Client: The target is a YlxR family protein from Aeromicrobium: MAVLRTCIGCRSRADKTTLVRLVATGGPSAWVVTPDERGSLPGRGAHLHPDPRCLEQARRRRAFGRALRVEGPLDTGPLDALAETWNSPE

The starting design is a 69-residue minibinder: SRRERVLIKALEYIYRRVKKEIERNGGTDSAEARQLMAPLESIINDPYYQYKRPIYARSAKRMLEELRQ

In silico complex, binder last:
């Protein structure tokens, strides 16, 4: 049975296994968006297609803070690092 | 694997950010530093990563050891 989640970038529902789970770590003065492959990290999760277009859409709409239920500065830099290879020819 | 390389790159970003935060806070005892290190601890302690992603788990362990020195 497929477990569906909504991508916070494109807003489409997709199989959870095709999405990257994200949590916020750190806080309360500075949050870091942290990828969670295993799904074992504590906290509110958000899901995103491993696609630069979805990352861009989520940033433009400021979806990360809302989806992760956190206030204040939120560093999405780990997603830039992760995204470097999302469309790699390798 | 490509997936493992991608995961390690994201982990390196988190490591550098945690290192800066520890320097700002003057050590590893602050609540923020402990929260930022929690993902590393989770990876190290999870049998799934030890078995399926051994390079990723070893990288996380090395990073945590460096942060605690």
């Amino acid at each position: 049975m497929a477990v569906l989640r909504t991508c916070i970038g494109c807003r489409s529902r997709a199989d959870k296994t095709t999405l990257v789970r994200l949590v916020a770590t750190g806080g309360p003065s500075a949050w870091v968006v942290t990828p969670d492959e295993r799904g074992s990290l504590p906290g509110r999760g958000a899901h995103l297609h491993p696609d630069p277009r979805c990352l861009e859409q989520a940033r433009r709409r400021r979806a990360f803070g809302r989806a992760l239920r956190v206030e204040g500065p939120l560093d999405t830099g780990p997603l830039d690092a992760l995204a470097e290879t999302w469309n790699s020819p390798e | 694997s490509r997936r493992e390389r991608v995961l390690i790159k994201a982990l390196e970003y988190i490591y550098r950010r945690v290192k800066k935060e520890i320097e700002r806070n003057g050590g590893t005892d602050s609540a923020e530093a402990r929260q930022l290190m929690a993902p590393l601890e989770s990876i190290i302690n999870d049998p799934y990563y030890q078995y399926k992603r051994p390079i990723y788990a070893r990288s996380a362990k090395r990073m945590l050891e460096e942060l605690r020195q």

Where do they meet?

Consultant: The binder's first helix lies along target Val32, Thr34 and the helix spanning Pro78 to Thr85. Its second helix reaches target Thr25, Gly26 and Leu41, while binder Asp46, Tyr48, Tyr49 and Arg53 gather around target Glu37 and Arg38. All structures and binding effects here are computed, not measured.

Client: What does Arg2 to Lys do, at the start of the binder's first helix?

Consultant: Computed binding holds level. Arginine rests against target Ser88, whereas lysine only grazes target Thr85, Ser88 and Glu90, so that packing seems to matter little. The starting design remains the incumbent, the best so far, on which the next design is built.

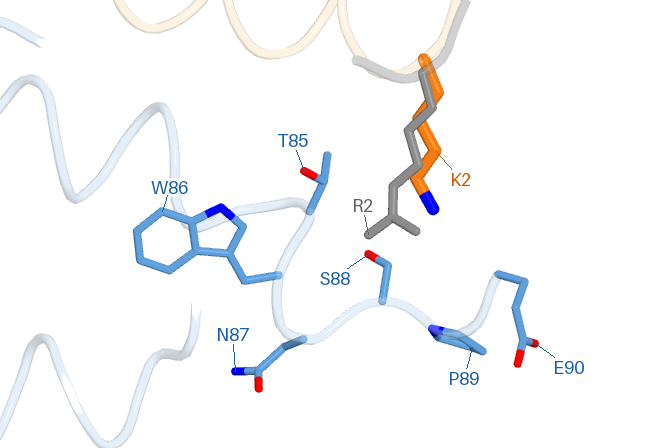
Binder Arg2 to Lys near target Thr85, Ser88 and Glu90, with the old side chain gray, the new one orange and target residues blue. Dashes in these pictures mark polar contacts in a single prediction; the text goes by what most predictions agree on, which may be fewer bonds.

Client: And Ile14 to Tyr, further along that helix?

Consultant: It underperforms in silico. Isoleucine fits against target Thr34 and Pro78, but the tyrosine design cannot be placed reliably. The ring may be too bulky for that space.

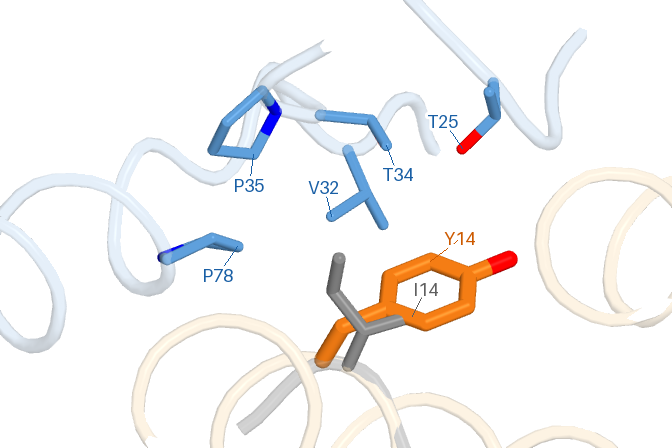
Binder Ile14 to Tyr, overlaid on the earlier pose, with target Thr25, Val32, Thr34 and Pro78.

Client: What about Val18 to Leu, a turn later?

Consultant: The modelled interaction gets much stronger, making this the incumbent. Neither side chain touches the target steadily, so the effect may be indirect, perhaps through how the helices settle. Binder Arg17 trades its salt bridge with target Asp75 for hydrogen bonds to the backbone of target Gly26 and Ala30, and binder Glu32 now meets target Gly26.

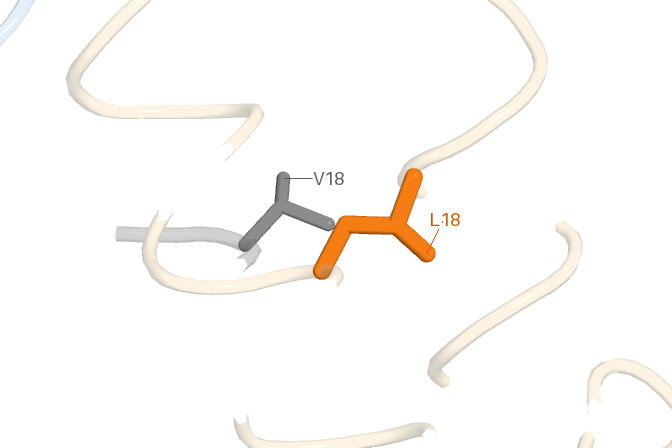
Binder Val18 to Leu, with no target residue near enough to draw.

Client: How does Ala38 to Glu fare in the second helix?

Consultant: Computed binding goes down, so alanine stays. It skims target Leu41, while glutamate leans on target Pro42. The contacts do not explain the loss.

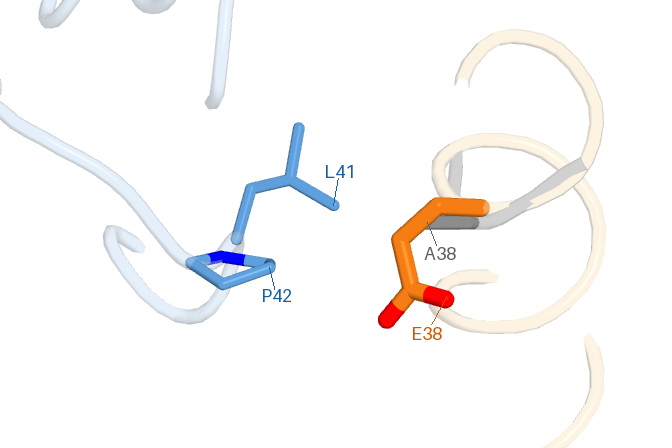
Binder Ala38 to Glu beside target Leu41 and Pro42.

Client: Suppose Ala10 to Ile, in the first helix, comes with Arg53 to Tyr, in a loop?

Consultant: The pair ties with the incumbent in silico and is not kept. Isoleucine extends alanine's contact with target Pro78 to Ala81 and Leu82, while tyrosine gives up arginine's salt bridge to target Glu37. A gain might offset a loss, or neither may matter much.

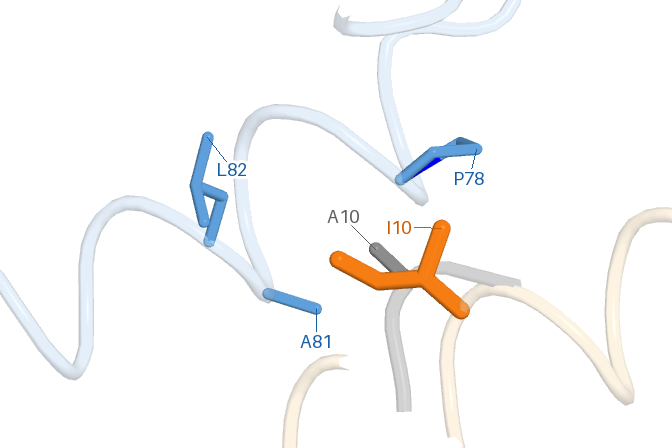
Binder Ala10 to Ile with target Pro78, Ala81 and Leu82.

Client: What happens with Asp46 to Arg, in the loop after the second helix?

Consultant: Computed binding falls sharply. Aspartate forms a salt bridge with target Arg38, and the arginine design has no dependable placement. Replacing an attraction with facing positive charges is the likely cause.

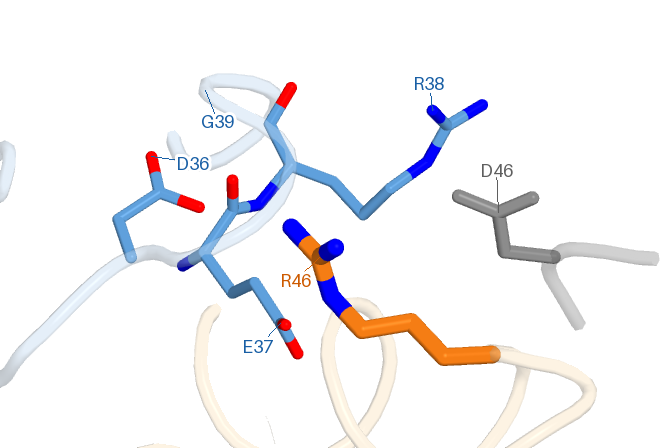
Binder Asp46 to Arg, overlaid on the earlier pose, near target Asp36, Glu37 and Arg38.

Client: And Glu32 to Asp with Ser42 to Thr, both in the second helix?

Consultant: That design underperforms badly in silico. Glutamate lies along the target loop from Gly26 to Pro28, which the shorter aspartate no longer holds. Threonine replaces serine's hydrogen bond to target Ser40 with packing against Ser40 and Leu41. Binder Arg17 also loses its bonds to the target backbone. A looser grip on the loop is plausible, but either substitution could be responsible.

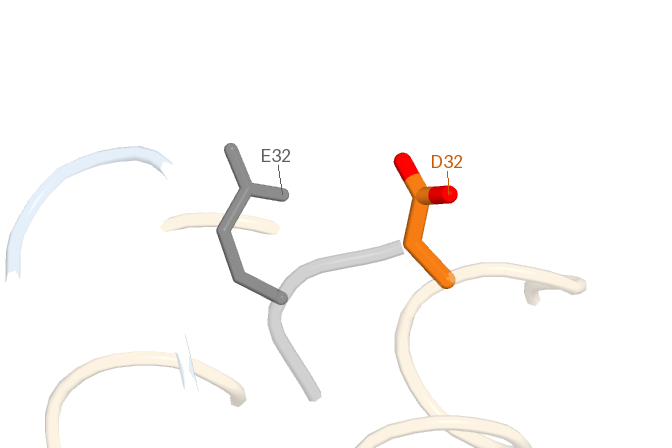
Binder Glu32 to Asp, with the old binder overlaid on the new pose and no target residue within drawing range.

Client: What of Tyr13 to Leu, in the first helix?

Consultant: The modelled interaction gets much weaker. Both residues cover target Gly77 and Pro78, but a flat ring probably suits that glycine and proline surface better than a branched chain. Binder Arg17 and Gln35 also lose hydrogen bonds to the backbone of target Gly26 and Gly27, respectively.

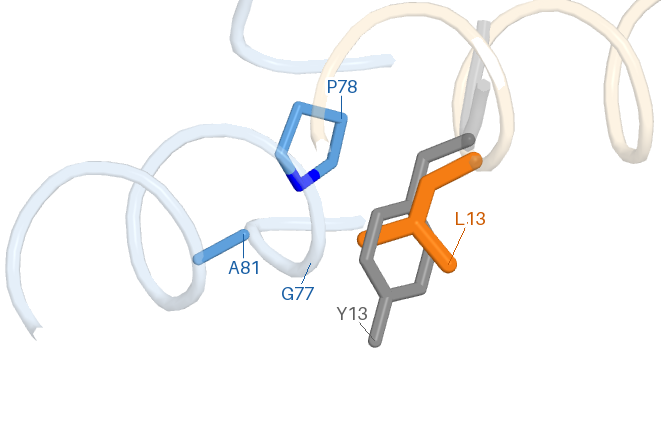
Binder Tyr13 to Leu over target Gly77, Pro78 and Ala81.

Client: How about Ile14 to Thr together with Ala38 to Glu?

Consultant: This outperforms the incumbent in silico, so both join Leu18. Binder position 14 shifts from target Thr34 and Pro78 to the strand residues Thr25 and Val32, while binder Glu38 only brushes target Pro42. Binder Leu7 and Ala10 gain contact with target Glu37 and Pro35, respectively, although binder Arg17 loses its backbone bonds. The smaller threonine may let the helix reseat, but this pair alone cannot assign credit.

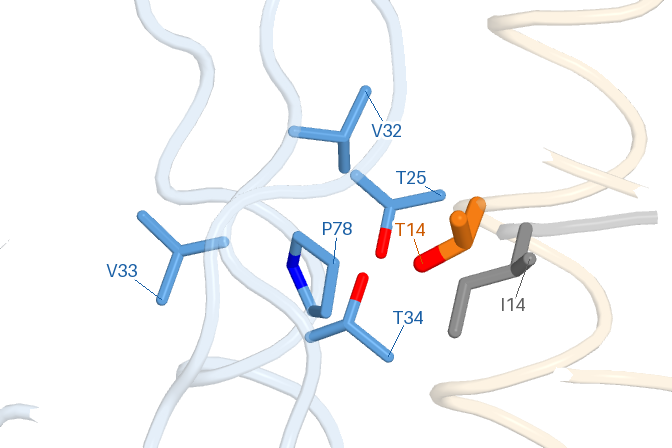
Binder Ile14 to Thr among target Thr25, Val32, Thr34 and Pro78.

Client: What follows from Thr14 to Ile plus Glu21 to Ala, both in the first helix?

Consultant: Computed binding drops a long way. Isoleucine returns to target Thr34, leaving Thr25 and Val32. Alanine loses glutamate's hydrogen bond to target Ser29 and its contact with target Ala30. Both losses could contribute, and the incumbent stands.

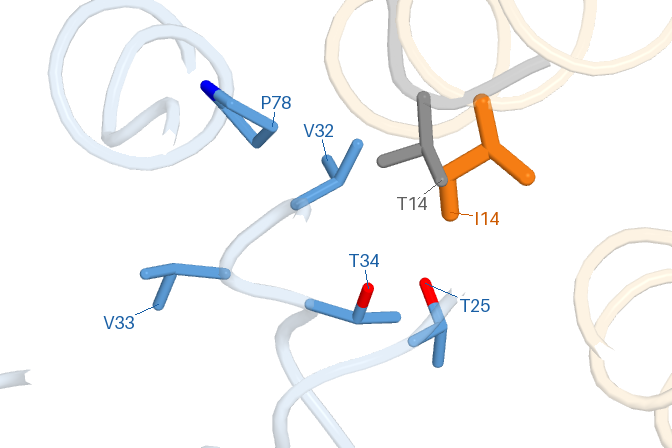
Binder Thr14 to Ile with target Thr25, Val32 and Thr34.

Client: And Glu21 to Ala with Glu38 to Ala?

Consultant: The modelled interaction becomes far weaker. No trustworthy arrangement emerges, so the new contacts are unknown. In the incumbent, binder Glu21 engages target Ser29 and Ala30 while binder Glu38 hardly reaches target Pro42, making position 21 the likelier cause.

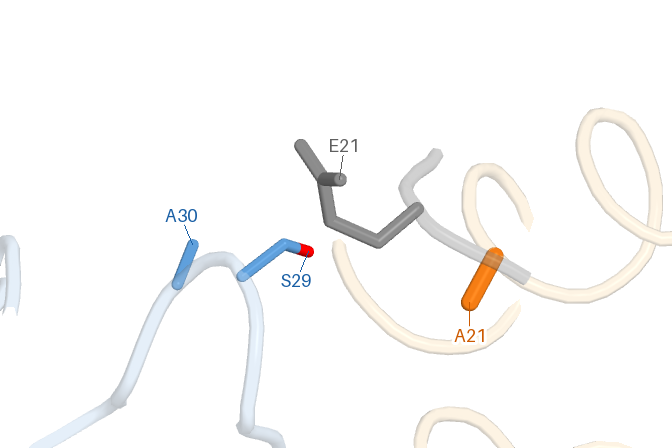
Binder Glu21 to Ala beside target Ser29 and Ala30.

Client: What does Leu7 to Ile do in the first helix?

Consultant: It underperforms by a wide margin in silico. Leucine sits against target Glu37, and isoleucine adds target Pro35 and Asp36. However, binder Arg2 and Lys9 lose their bonds to target Glu84, and binder Val6 leaves target Thr85. Branching nearer the backbone may shift the binder's helix away from the target's.

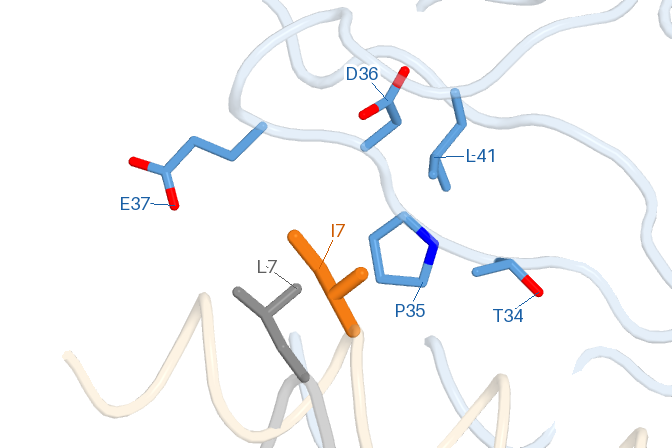
Binder Leu7 to Ile near target Pro35, Asp36 and Glu37, with the old binder overlaid on the new pose.

Client: And Ala10 to Ile by itself?

Consultant: Computed binding is essentially unchanged, and alanine stays. Isoleucine keeps target Pro35 and Pro78 and adds Ala81 and Leu82, but binder Val6 loses target Leu82 and binder Arg3 loses its salt bridge to target Glu37. The added bulk seems only to redistribute contact.

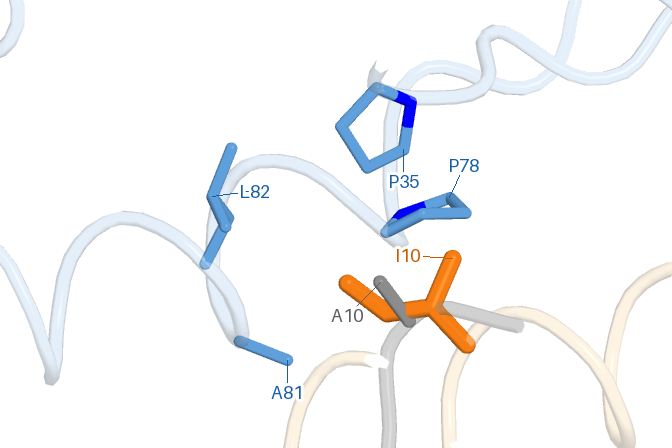
Binder Ala10 to Ile among target Pro35, Pro78, Ala81 and Leu82.

Client: What about Glu38 to Ala alone?

Consultant: It matches the incumbent in silico, so glutamate remains. Only a glancing touch on target Pro42 disappears at that position. This suggests that binder Thr14 drives the gain in its pairing with Glu38, and that removing binder Glu21 drives the loss in the double alanine design.

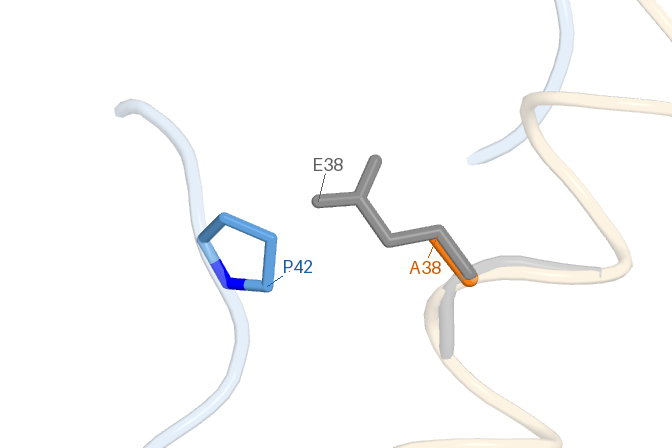
Binder Glu38 to Ala next to target Pro42.

Client: How does Glu38 to Arg do with Tyr48 to Arg, the latter in the third helix?

Consultant: Computed binding goes down steeply. The binder's new Arg38 settles against target Pro42. At binder position 48, a ring resting on the target's Arg38 becomes a positive charge close to it. Repulsion is a reasonable explanation, though the substitutions are not separated.

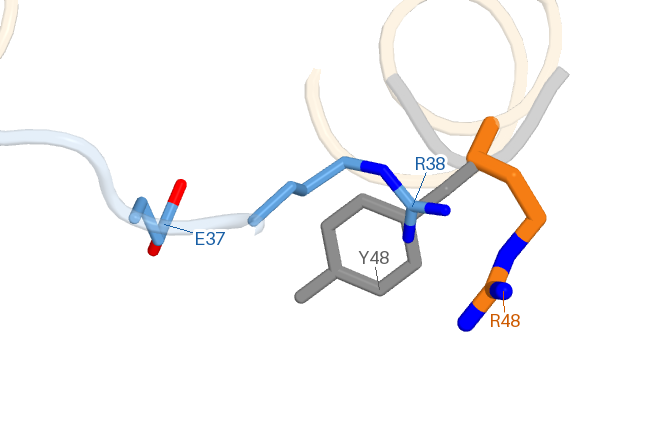
Binder Tyr48 to Arg facing target Glu37 and Arg38.

Client: And Gln35 to Asn, in the second helix?

Consultant: The modelled interaction gets stronger, and this becomes the incumbent. Glutamine simply lies against target Gly26. Asparagine keeps that contact and hydrogen bonds to the backbone of target Gly26 and Gly27. Glycines leave their backbone accessible, and the shorter side chain apparently puts its amide at a suitable distance. Binder Glu32 also gains contact with target Pro28.

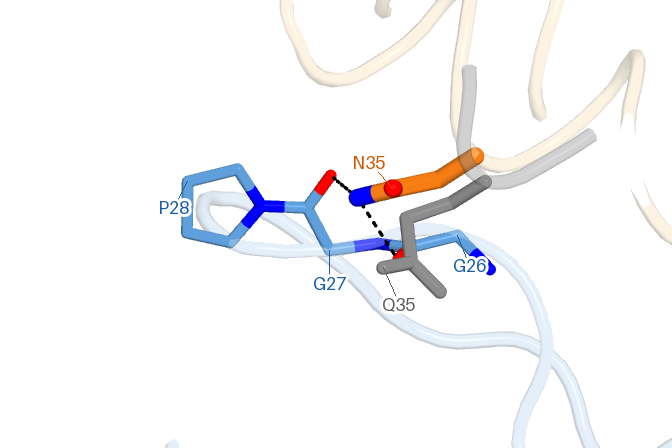
Binder Gln35 to Asn beside target Gly26, Gly27 and Pro28.

Client: What comes of Ala31 to Pro, early in that helix?

Consultant: Computed binding stays about level, so the incumbent holds. Both residues merely skirt target Gly27 and Pro28. Proline is often tolerated in a helix's first turn, which may be why it costs little.

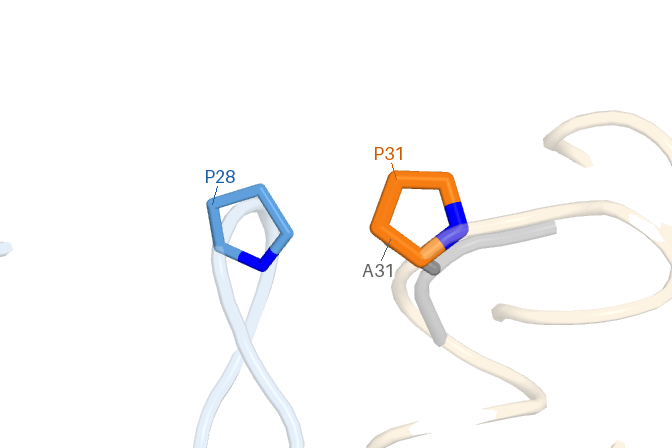
Binder Ala31 to Pro near target Pro28.

Client: And Pro39 to Ala, further along it?

Consultant: The modelled interaction is much the same, and proline stays. Its packing against target Leu41 fades to light contact with target Thr25 and Leu41. Binder Glu32 gains a hydrogen bond to the backbone of target Ser29, possibly compensating.

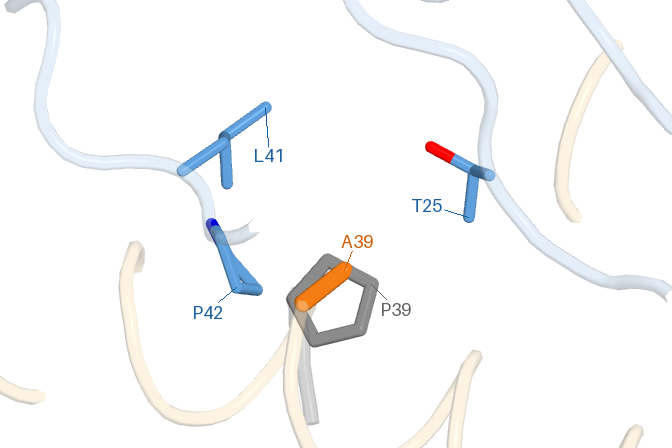
Binder Pro39 to Ala with target Thr25, Leu41 and Pro42.

Client: What does Tyr48 to Glu do?

Consultant: It draws level in silico and is not adopted. Tyrosine contacts target Glu37 and Arg38, while glutamate keeps only the latter. The ring therefore seems dispensable when its replacement carries a charge compatible with that arginine.

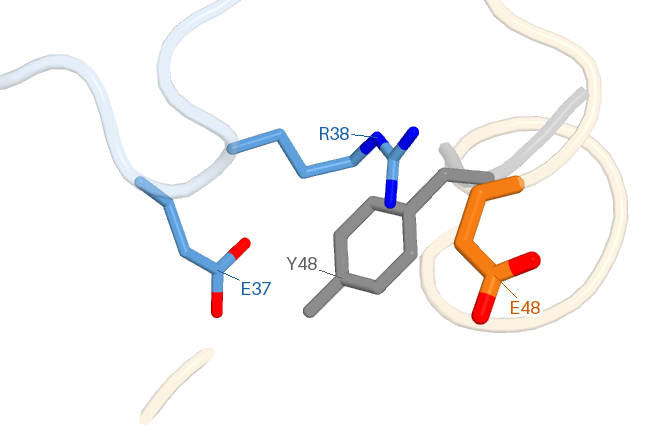
Binder Tyr48 to Glu facing target Glu37 and Arg38.

Client: Which design is best overall?

Consultant: The one carrying Ile14 to Thr, Val18 to Leu, Gln35 to Asn and Ala38 to Glu: SRRERVLIKALEYTYRRLKKEIERNGGTDSAEARNLMEPLESIINDPYYQYKRPIYARSAKRMLEELRQ

It far outperforms the starting design in silico, and its interface is predicted with confidence.

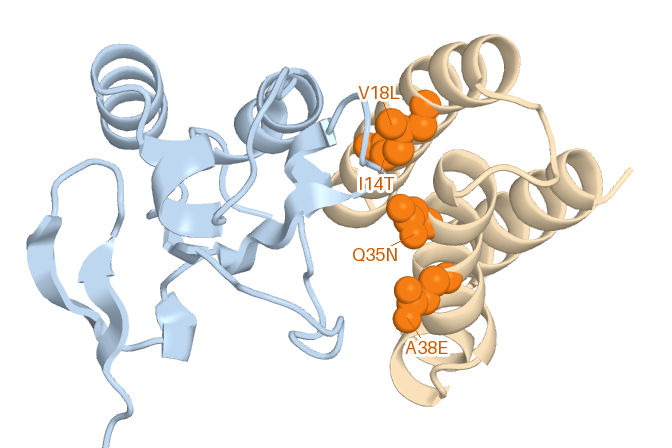
The whole final complex, with the target pale blue, the binder pale orange and side chains that differ from the start as orange spheres.

Client: So what does this target want from a binder?

Consultant: The predictions favor a close fit to the target's strands and loop from Thr25 to Val32. On the binder, that means a small threonine at 14 and leucine at 18, which in the final model touches target Thr25, Gly26 and Val32. Asparagine at 35 bonds to the loop's backbone. Glutamates at 21 and 32 also reach the loop, though the evidence for them comes from paired substitutions.

Along the target's helix, the predictions favor aromatic binder Tyr13 over target Gly77 and Pro78, with binder Leu7 apparently keeping Arg2 and Lys9 within reach of target Glu84. Near target Arg38, they favor acidic binder Asp46 and either tyrosine or glutamate at 48. Binder positions 2, 10, 31 and 39 tolerate the substitutions tried, and glutamate at 38 shows no benefit of its own.

The predictions argue against positive charge beside target Arg38 and, on the binder, against a bulky ring at 14, isoleucine at 7, leucine at 13 and probably shortening the glutamates that reach the loop.